# Fitting a nanobody to a MarR-type protein from Curtobacterium

A tryptophan, the largest of the amino acids, sits on a helix near the start of our target, an HTH marR-type domain-containing protein from Curtobacterium. What should a 120-residue nanobody offer such a partner?

Target sequence: MAAAWSKRLFGDSHFLHVANAISVGAEELDALELRDALQLSQSAVRRVLIDLEAVSLLERLERPSRTARQRYRRAAHPFWAATAALYGTAAERDE

Starting nanobody: QVQLQESGGGLVQPGGSLRLSCAASGLISSNNLMSWYRQAPGKERELVATTLSIGGYIQYADSVKGRFTISRDNAKNTVSLQMNSLKPEDTAVYYCNLLLFSSSRIEEYWGQGTQVTVSS

A model of the two together, with the target as the first chain:
């Protein structure tokens, strides 16, 4: 489990897990998909998404209606491949 | 306040070499991503090389693999780009980029750029 690495490196035990899921997943995503896939609370997912959006690593997509979930697009950036590599290294050391 | 200072640009003949350096000053978290980008006239800025401070991750653009080598000195918060076998197509302004990760924050910084010109 990479939670200890995530806490030490990013200050949030869920950051690395969420970011890796975004990196290896579909280019478009929403918070509910991540929440369900990772079995995390909405607040844990939301904190990570806010940080990633703040530096333009995620782009907010236009909502088709006021009741539609907010969708995001993963921006093209070396951060994603680097994060997936770091996650893989942390998982190996958990063995 | 973090600042990035690039150096090492200049004019060189095809087949020549240059070494770019980027020094980060200020409070730099140990978990960071340092990258070199370049932008040629009339083109969009493109990634050249990137390195993660932890874990040894390095990535190169296909156009520079085998010719360029990125390296970093974490004690000095410096990243370097050794550029060999330079071609006219490598002519661009080269920018240093730093992405810092800290408790619930991600910060991004850019240098002002250094010109590299490869011409006869």
């Amino acid at each position: 489990m990479a939670a200890a690495w995530s806490k030490r490196l990013f200050g949030d035990s869920h950051f690395l897990h969420v970011a890796n899921a975004i990196s290896v997943g579909a280019e478009e995503l929403d918070a509910l998909e991540l929440r369900d896939a990772l079995q995390l609370s909405q607040s844990a997912v939301r904190r990570v998404l806010i940080d990633l959006e703040a530096v333009s690593l995620l782009e907010r997509l236009e909502r088709p209606s006021r009741t539609a979930r907010q969708r995001y697009r993963r921006a093209a950036h070396p951060f994603w491949a680097a994060t997936a590599a770091l996650y893989g290294t942390a998982a190996e050391r958990d063995e | 306040q973090v600042q990035l200072q690039e150096s090492g640009g200049g004019l060189v003949q095809p087949g020549g070499s240059l070494r770019l350096s980027c020094a980060a000053s200020g409070l730099i978290s140990s978990n960071n991503l340092m990258s070199w980008y370049r932008q040629a006239p009339g083109k969009e800025r493109e990634l050249v090389a990137t390195t993660l401070s932890i874990g040894g991750y390095i990535q190169y653009a296909d156009s520079v693999k085998g010719r360029f080598t990125i390296s970093r000195d974490n004690a000095k918060n410096t990243v370097s780009l050794q550029m060999n076998s330079l071609k006219p197509e490598d002519t661009a302004v080269y920018y240093c980029n730093l992405l810092l990760f800290s408790s619930s924050r991600i910060e991004e910084y850019w240098g002002q750029g250094t010109q590299v010109t490869v011409s006869s």

Every structure and every effect on binding here is computed, not measured. Numbering runs sequentially along each chain, without an antibody scheme. All substitutions are in the binder, and each variant is built on and compared with the working design, the best one so far.

## Asn31Ile and Thr50Ile

Asn31 in CDR1 and Thr50 in CDR2 have no assignable contacts, because the starting nanobody cannot be placed reliably on the target. Would making both isoleucine hurt the binder's grip? Yes, it is predicted to weaken binding. Placement stays uncertain despite the added hydrophobic surface, so contacts cannot explain the loss.

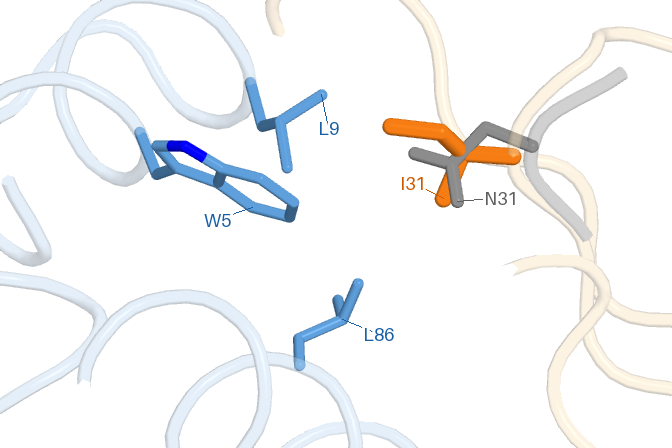
Asn31Ile, with the old binder overlaid on the new pose, shows the old side chain in gray, the new in orange, and target Trp5, Leu9 and Leu86 in blue. Throughout, dashed lines are the polar contacts of just the one model drawn; the text counts only contacts that most of the models share.

## Leu33Ala and Glu108Gln

Is there any binding penalty from trimming Leu33 in CDR1 to alanine and neutralizing Glu108 in CDR3 to glutamine? Yes, there is a computed penalty. With neither design settling on the target, we cannot say whether the lost bulk or the lost charge matters.

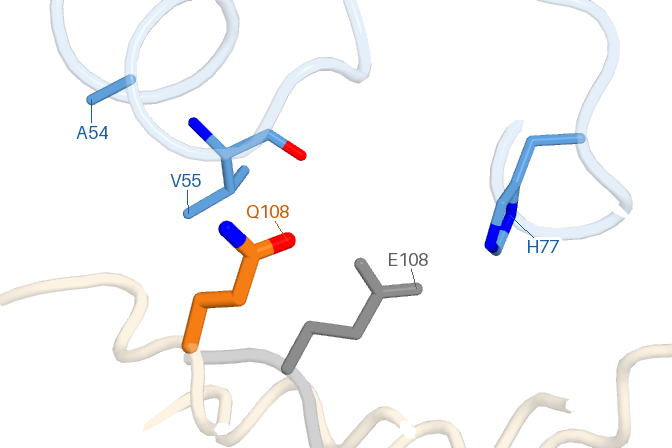
Glu108Gln is shown with target Ala54, Val55 and His77.

## Leu99Tyr and Ser102Gly

In CDR3, Leu99Tyr adds an aromatic ring and Ser102Gly frees the backbone. Can the pair be regarded as beneficial for engaging the target? No, it is predicted to be detrimental. A looser loop could cost more to order, but there is no dependable structure to support that inference.

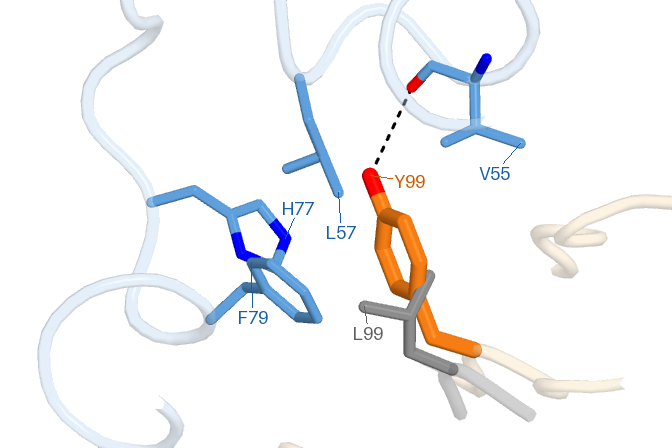
Leu99Tyr appears with target Val55, Leu57, His77 and Phe79.

## Ser103Ile and Ser104Asp

Two small CDR3 serines become a branched hydrophobic residue and an acid. Tell me, does this variant gain or lose affinity? It loses predicted affinity, and where the loop would meet the target remains unresolved.

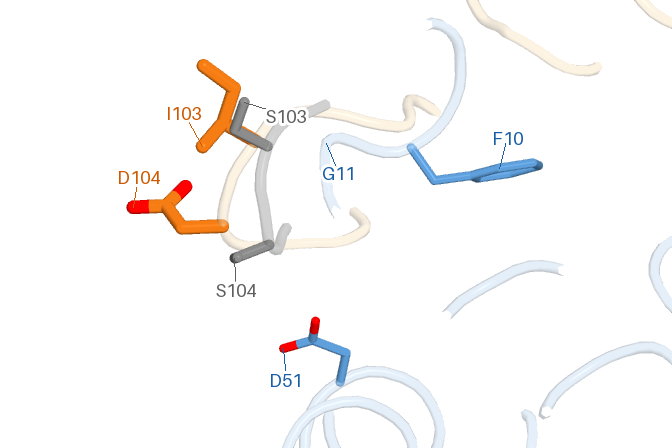
Ser103Ile and Ser104Asp are drawn with target Phe10, Gly11 and Asp51.

## Leu33Asp, Ser35Arg and Ser104Gly

Leu33Asp and Ser35Arg bring opposite charges into CDR1, while Ser104Gly removes a CDR3 side chain. Is this deleterious to binding? Yes, it is modelled as deleterious. Charges are costly to bury without partners, though the complex is too uncertain to show whether that happens here.

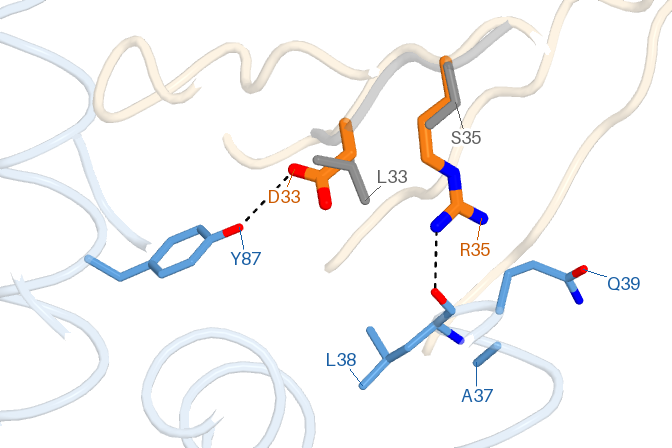
Leu33Asp and Ser35Arg appear with target Ala37, Leu38, Gln39 and Tyr87, the old binder overlaid on the new pose.

## Leu52Ser, Tyr57Ile and Leu99Met

Leu52Ser and Tyr57Ile shrink two CDR2 side chains, and Leu99Met puts a more flexible one in CDR3. Do they reduce affinity? Yes, they reduce the computed affinity. No trustworthy interface emerges to tell us why.

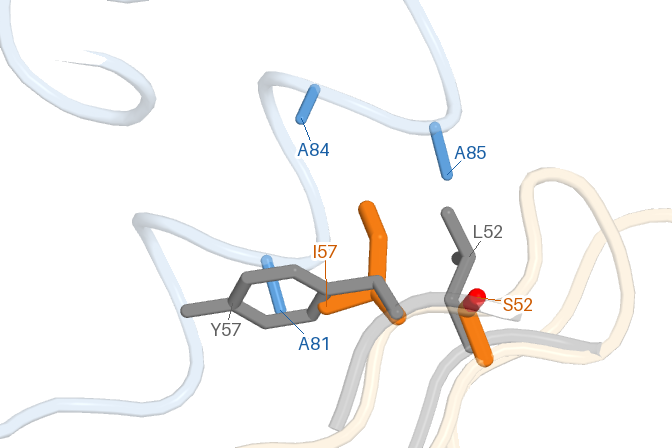
Tyr57Ile and Leu52Ser appear with target Ala81, Ala84 and Ala85, the old binder superimposed on the new pose.

## Tyr57Val and Phe101Met

Would giving up two aromatic rings, through Tyr57Val in CDR2 and Phe101Met in CDR3, hurt the binder's grip? Yes, weaker binding is expected. Rings offer broad surfaces for packing, but without a settled orientation that explanation is a guess.

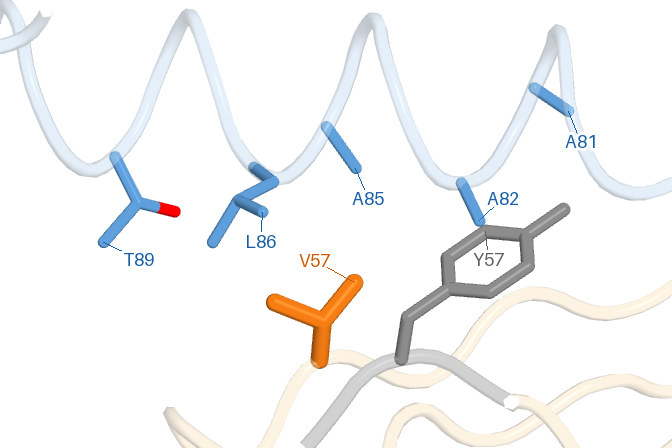
Tyr57Val is shown with target Ala81, Ala82, Ala85, Leu86 and Thr89.

## Ser102Ile and Arg105Asn

Ser102Ile makes CDR3 more hydrophobic, and Arg105Asn takes away a positive charge. Any binding penalty? Yes, a penalty is predicted. Neither position has identifiable target partners before or after, so the cause stays open.

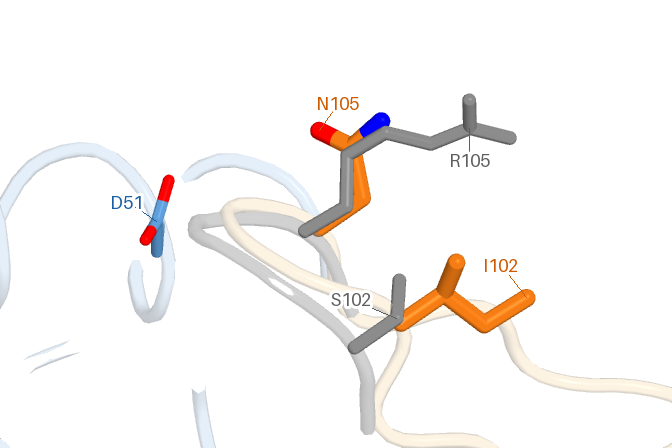
Arg105Asn and Ser102Ile are drawn with target Asp51.

## Ser104Asn and Glu108Ile

In CDR3, Ser104Asn exchanges a hydroxyl for an amide, and Glu108Ile an acid for a hydrocarbon. Can we call this beneficial? No, it is detrimental to modelled binding. The binder's position is still in doubt, and the starting sequence remains the working design.

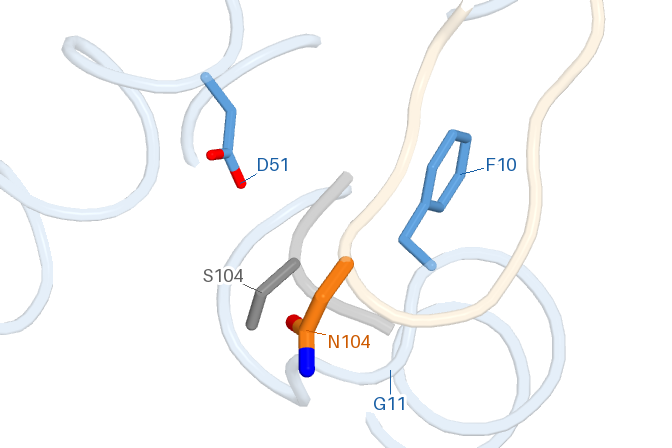
Ser104Asn is shown with target Phe10, Gly11 and Asp51.

## Gly55Val and Ser104Asn

Gly55Val gives CDR2 a small branched side chain, alongside Ser104Asn in CDR3. Neither old residue has known partners. Does the variant gain or lose affinity? It gains predicted affinity and becomes the working design.

Now we have an interface to read. Binder Val55 rests against target Trp5, Leu86 and Thr89, and the backbone of binder Asn104 hydrogen-bonds to the backbone of target Phe10. Valine plausibly covers a largely nonpolar patch that glycine cannot, while asparagine may influence the loop's shape. Ser104Asn also appears in the preceding, weaker variant, but neither substitution is tested alone, so the credit belongs to the pair.

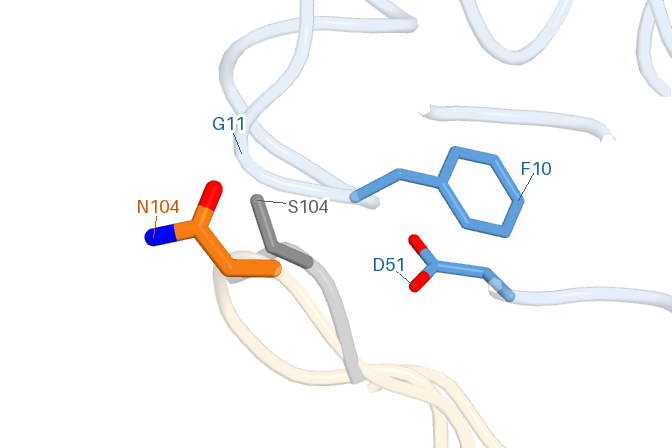
Ser104Asn appears with target Phe10, Gly11 and Asp51.

## Asn31Tyr, Ile106Trp and Glu107Gly

In CDR1, Asn31 lies against target Leu9 and hydrogen-bonds to its backbone. In CDR3, Ile106 contacts target Phe15, Asp51 and Val55, while Glu107 only grazes that valine. Is changing them to tyrosine, tryptophan and glycine deleterious? No, it is predicted to be highly advantageous, and all three are carried forward.

Binder Tyr31 trades the old contacts for packing against target Phe10, Phe79 and Leu86 and a hydrogen bond to target Thr83. Binder Trp106 keeps target Phe15 and Val55, lets go of Asp51 in this model, and reaches Phe10 and Phe79. Elsewhere, binder Leu52 meets target Ala82 and binder Glu108 hydrogen-bonds to target His77, while binder Phe101 leaves target Phe79.

The two large rings probably fill the space around the target's phenylalanines more completely. Binder Gly107 hardly touches the target but might help the loop adjust; the three contributions cannot be separated.

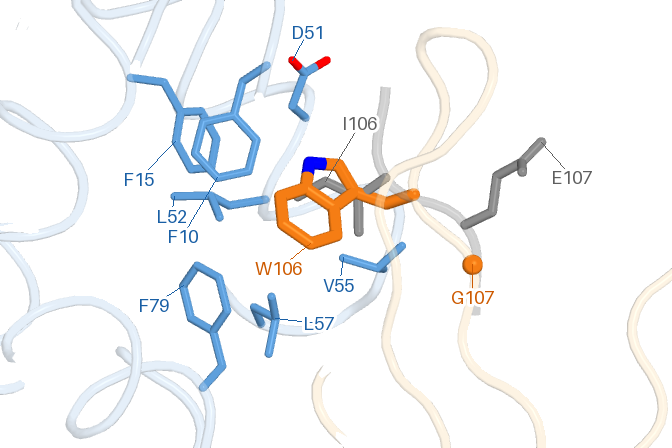
Ile106Trp and Glu107Gly are drawn with target Phe10, Phe15, Asp51, Leu52, Val55, Leu57 and Phe79.

## Tyr31Phe, Ser35Arg and Leu52Arg

Binder Tyr31 sits among target Phe10, Phe79 and Leu86 and hydrogen-bonds to Thr83. Ser35 in CDR1 brushes target Pro78, and Leu52 in CDR2 covers target Ala82. Do a phenylalanine and two arginines in their places reduce affinity? Yes, predicted affinity falls steeply, and the working design stands.

The variant can no longer be placed with confidence. Phenylalanine lacks tyrosine's hydrogen-bonding hydroxyl, and long, charged arginines seem ill suited to a surface of proline and alanine. Any of these could be responsible.

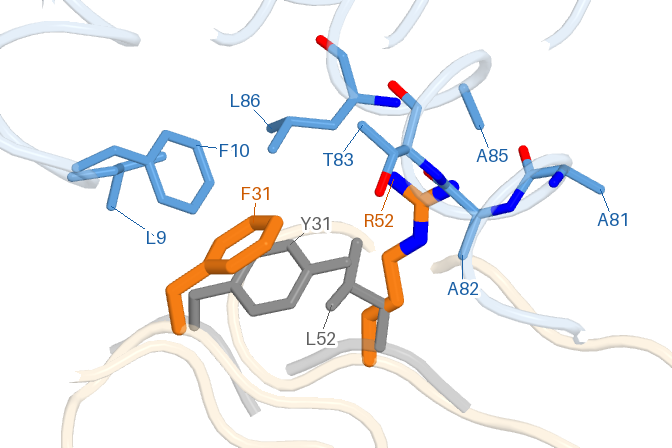
Tyr31Phe and Leu52Arg, overlaid on the earlier design's pose, appear with target Leu9, Phe10, Ala81, Ala82, Thr83, Ala85 and Leu86.

## Tyr57Phe and Leu100Ala

Tyr57 in CDR2 lies across target Ala81, Ala82 and Ala85, whereas Leu100 in CDR3 makes no lasting target contact. Would Tyr57Phe with Leu100Ala hurt the binder's grip? No, it is predicted to improve it, and both join the working design.

Binder Phe57 covers the same three alanines, and Ala100 still has no steady partner, so the contacts do not explain the gain. A ring without a hydroxyl may suit those methyl groups better, or the smaller residue at 100 may help CDR3 indirectly.

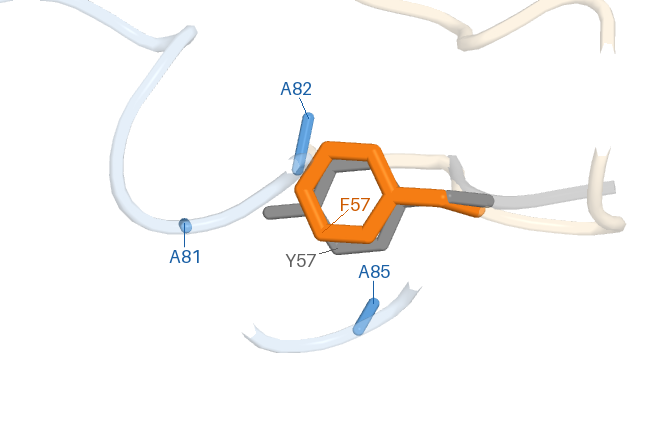
Tyr57Phe is shown with target Ala81, Ala82 and Ala85.

## Ile54Val and Gly107Ser

Ile54 in CDR2 nestles against target Trp5, Leu9 and Leu86, and Gly107 in CDR3 skims target Val55. Any binding penalty from Ile54Val with Gly107Ser? Essentially none is computed, and no bonus either, so the working design is kept.

The shorter Val54 holds target Leu9 and Leu86 but loses Trp5, which binder Val55 picks up. Binder Ser107 remains marginal. Binder Leu33 takes over from Leu52 on target Ala82, binder Phe101 gains target Leu9, and binder Trp106 loses a contact with target Asp51 that the working design has regained. These small exchanges may roughly cancel.

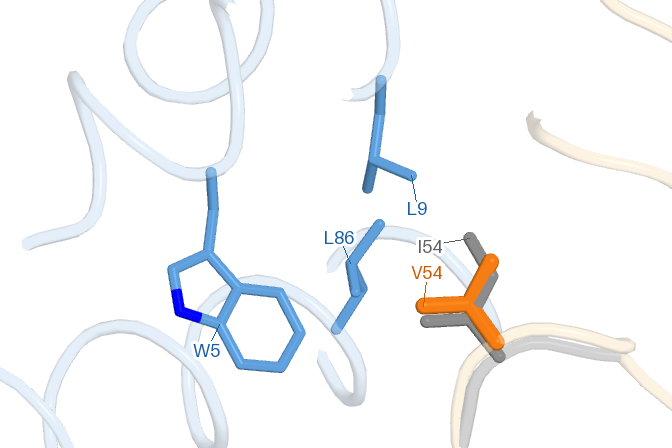
Ile54Val is drawn with target Trp5, Leu9 and Leu86.

## Tyr31Lys and Leu99Ile

Binder Tyr31 engages target Phe10, Phe79, Thr83 and Leu86, while Leu99 in CDR3 leans on target His77 and Phe79. Can Tyr31Lys with Leu99Ile be regarded as beneficial? No, it is severely detrimental to predicted binding, and neither is kept.

No reliable binding arrangement remains. Lysine would bring a charge into a mostly hydrophobic cluster, a plausible cause, although isoleucine's branching near the backbone could also spoil the fit.

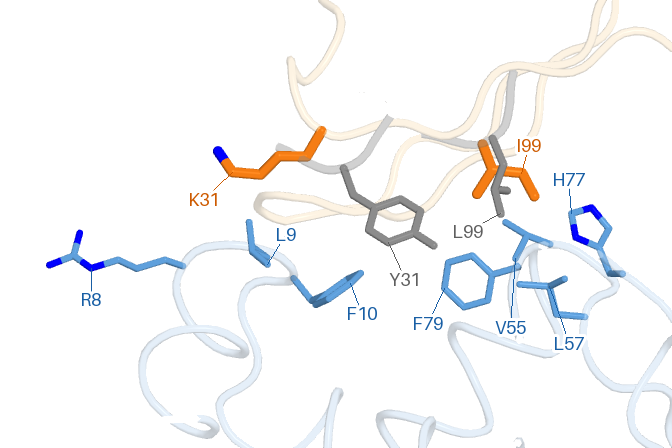
Tyr31Lys and Leu99Ile appear with target Arg8, Leu9, Phe10, Val55, Leu57, His77 and Phe79.

## Phe57Ile and Trp106Ile

Phe57 in CDR2 spans target Ala81, Ala82 and Ala85, and Trp106 in CDR3 touches target Phe10, Phe15, Asp51, Val55 and Phe79. With isoleucine at both, does the variant gain or lose affinity? It loses a great deal of predicted affinity and is set aside.

Its position on the target becomes uncertain, perhaps because isoleucine cannot match the reach of either ring. An earlier working design does form a defined interface with Ile106, so we should not blame that substitution alone.

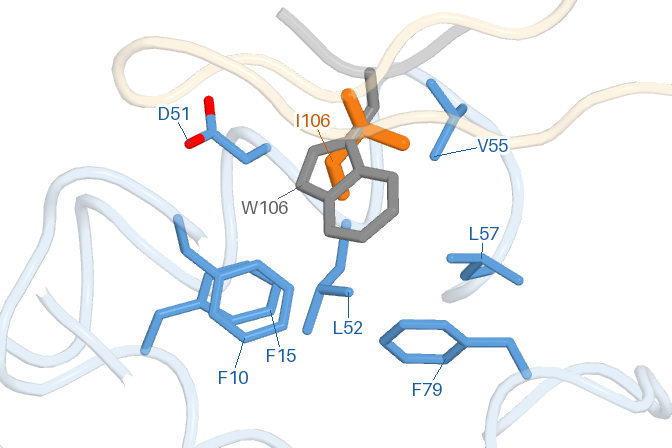
Trp106Ile is shown with target Phe10, Phe15, Asp51, Leu52, Val55, Leu57 and Phe79.

## What does this target want from a binder?

The best design carries Asn31Tyr, Gly55Val, Tyr57Phe, Leu100Ala, Ser104Asn, Ile106Trp and Glu107Gly. Its predicted binding is far better than the starting nanobody's, and its interface is confidently modelled.

Final sequence: QVQLQESGGGLVQPGGSLRLSCAASGLISSYNLMSWYRQAPGKERELVATTLSIVGFIQYADSVKGRFTISRDNAKNTVSLQMNSLKPEDTAVYYCNLLAFSSNRWGEYWGQGTQVTVSS

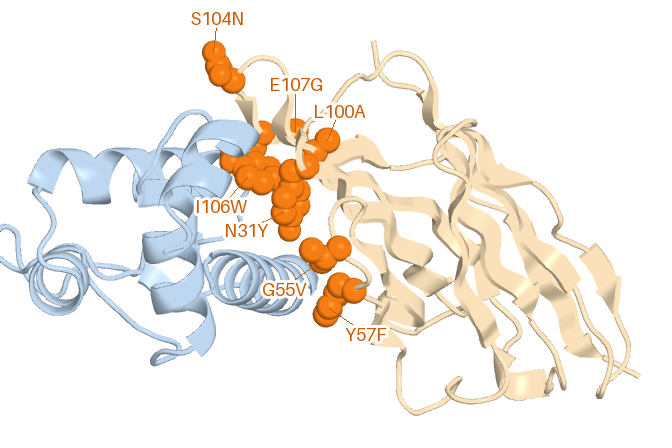
The whole final complex shows the target in pale blue and the binder in pale orange, with side chains that differ from the start as orange spheres.

The predictions favor broad hydrophobic coverage of a mostly helical surface. At its center, they favor large aromatics at binder positions 31 and 106: tyrosine and tryptophan share target Phe10 and Phe79, and the tyrosine also hydrogen-bonds to target Thr83. In CDR2, they favor branched nonpolar residues at 54 and 55 over the patch around target Trp5 and Leu86, with valine apparently tolerated at 54, and phenylalanine at 57 over the target's alanines.

Several original residues complete the modelled interface. Binder Leu33, Thr50 and framework Leu47 gather around target Pro78, while binder Leu52, Leu99 and Phe101 meet target Ala82, Phe79 and Phe10, respectively. Hydrogen bonds run from binder Ser30 to the backbone of target Leu9 and from binder Glu108 to target His77.

The predictions disfavor variants that put charges at binder positions 31, 33, 35 or 52, drop the hydroxyl at 31, or replace the rings at 57 and 106 with smaller aliphatic side chains. Because every substitution is tried in company, each of these preferences is an inference from combinations.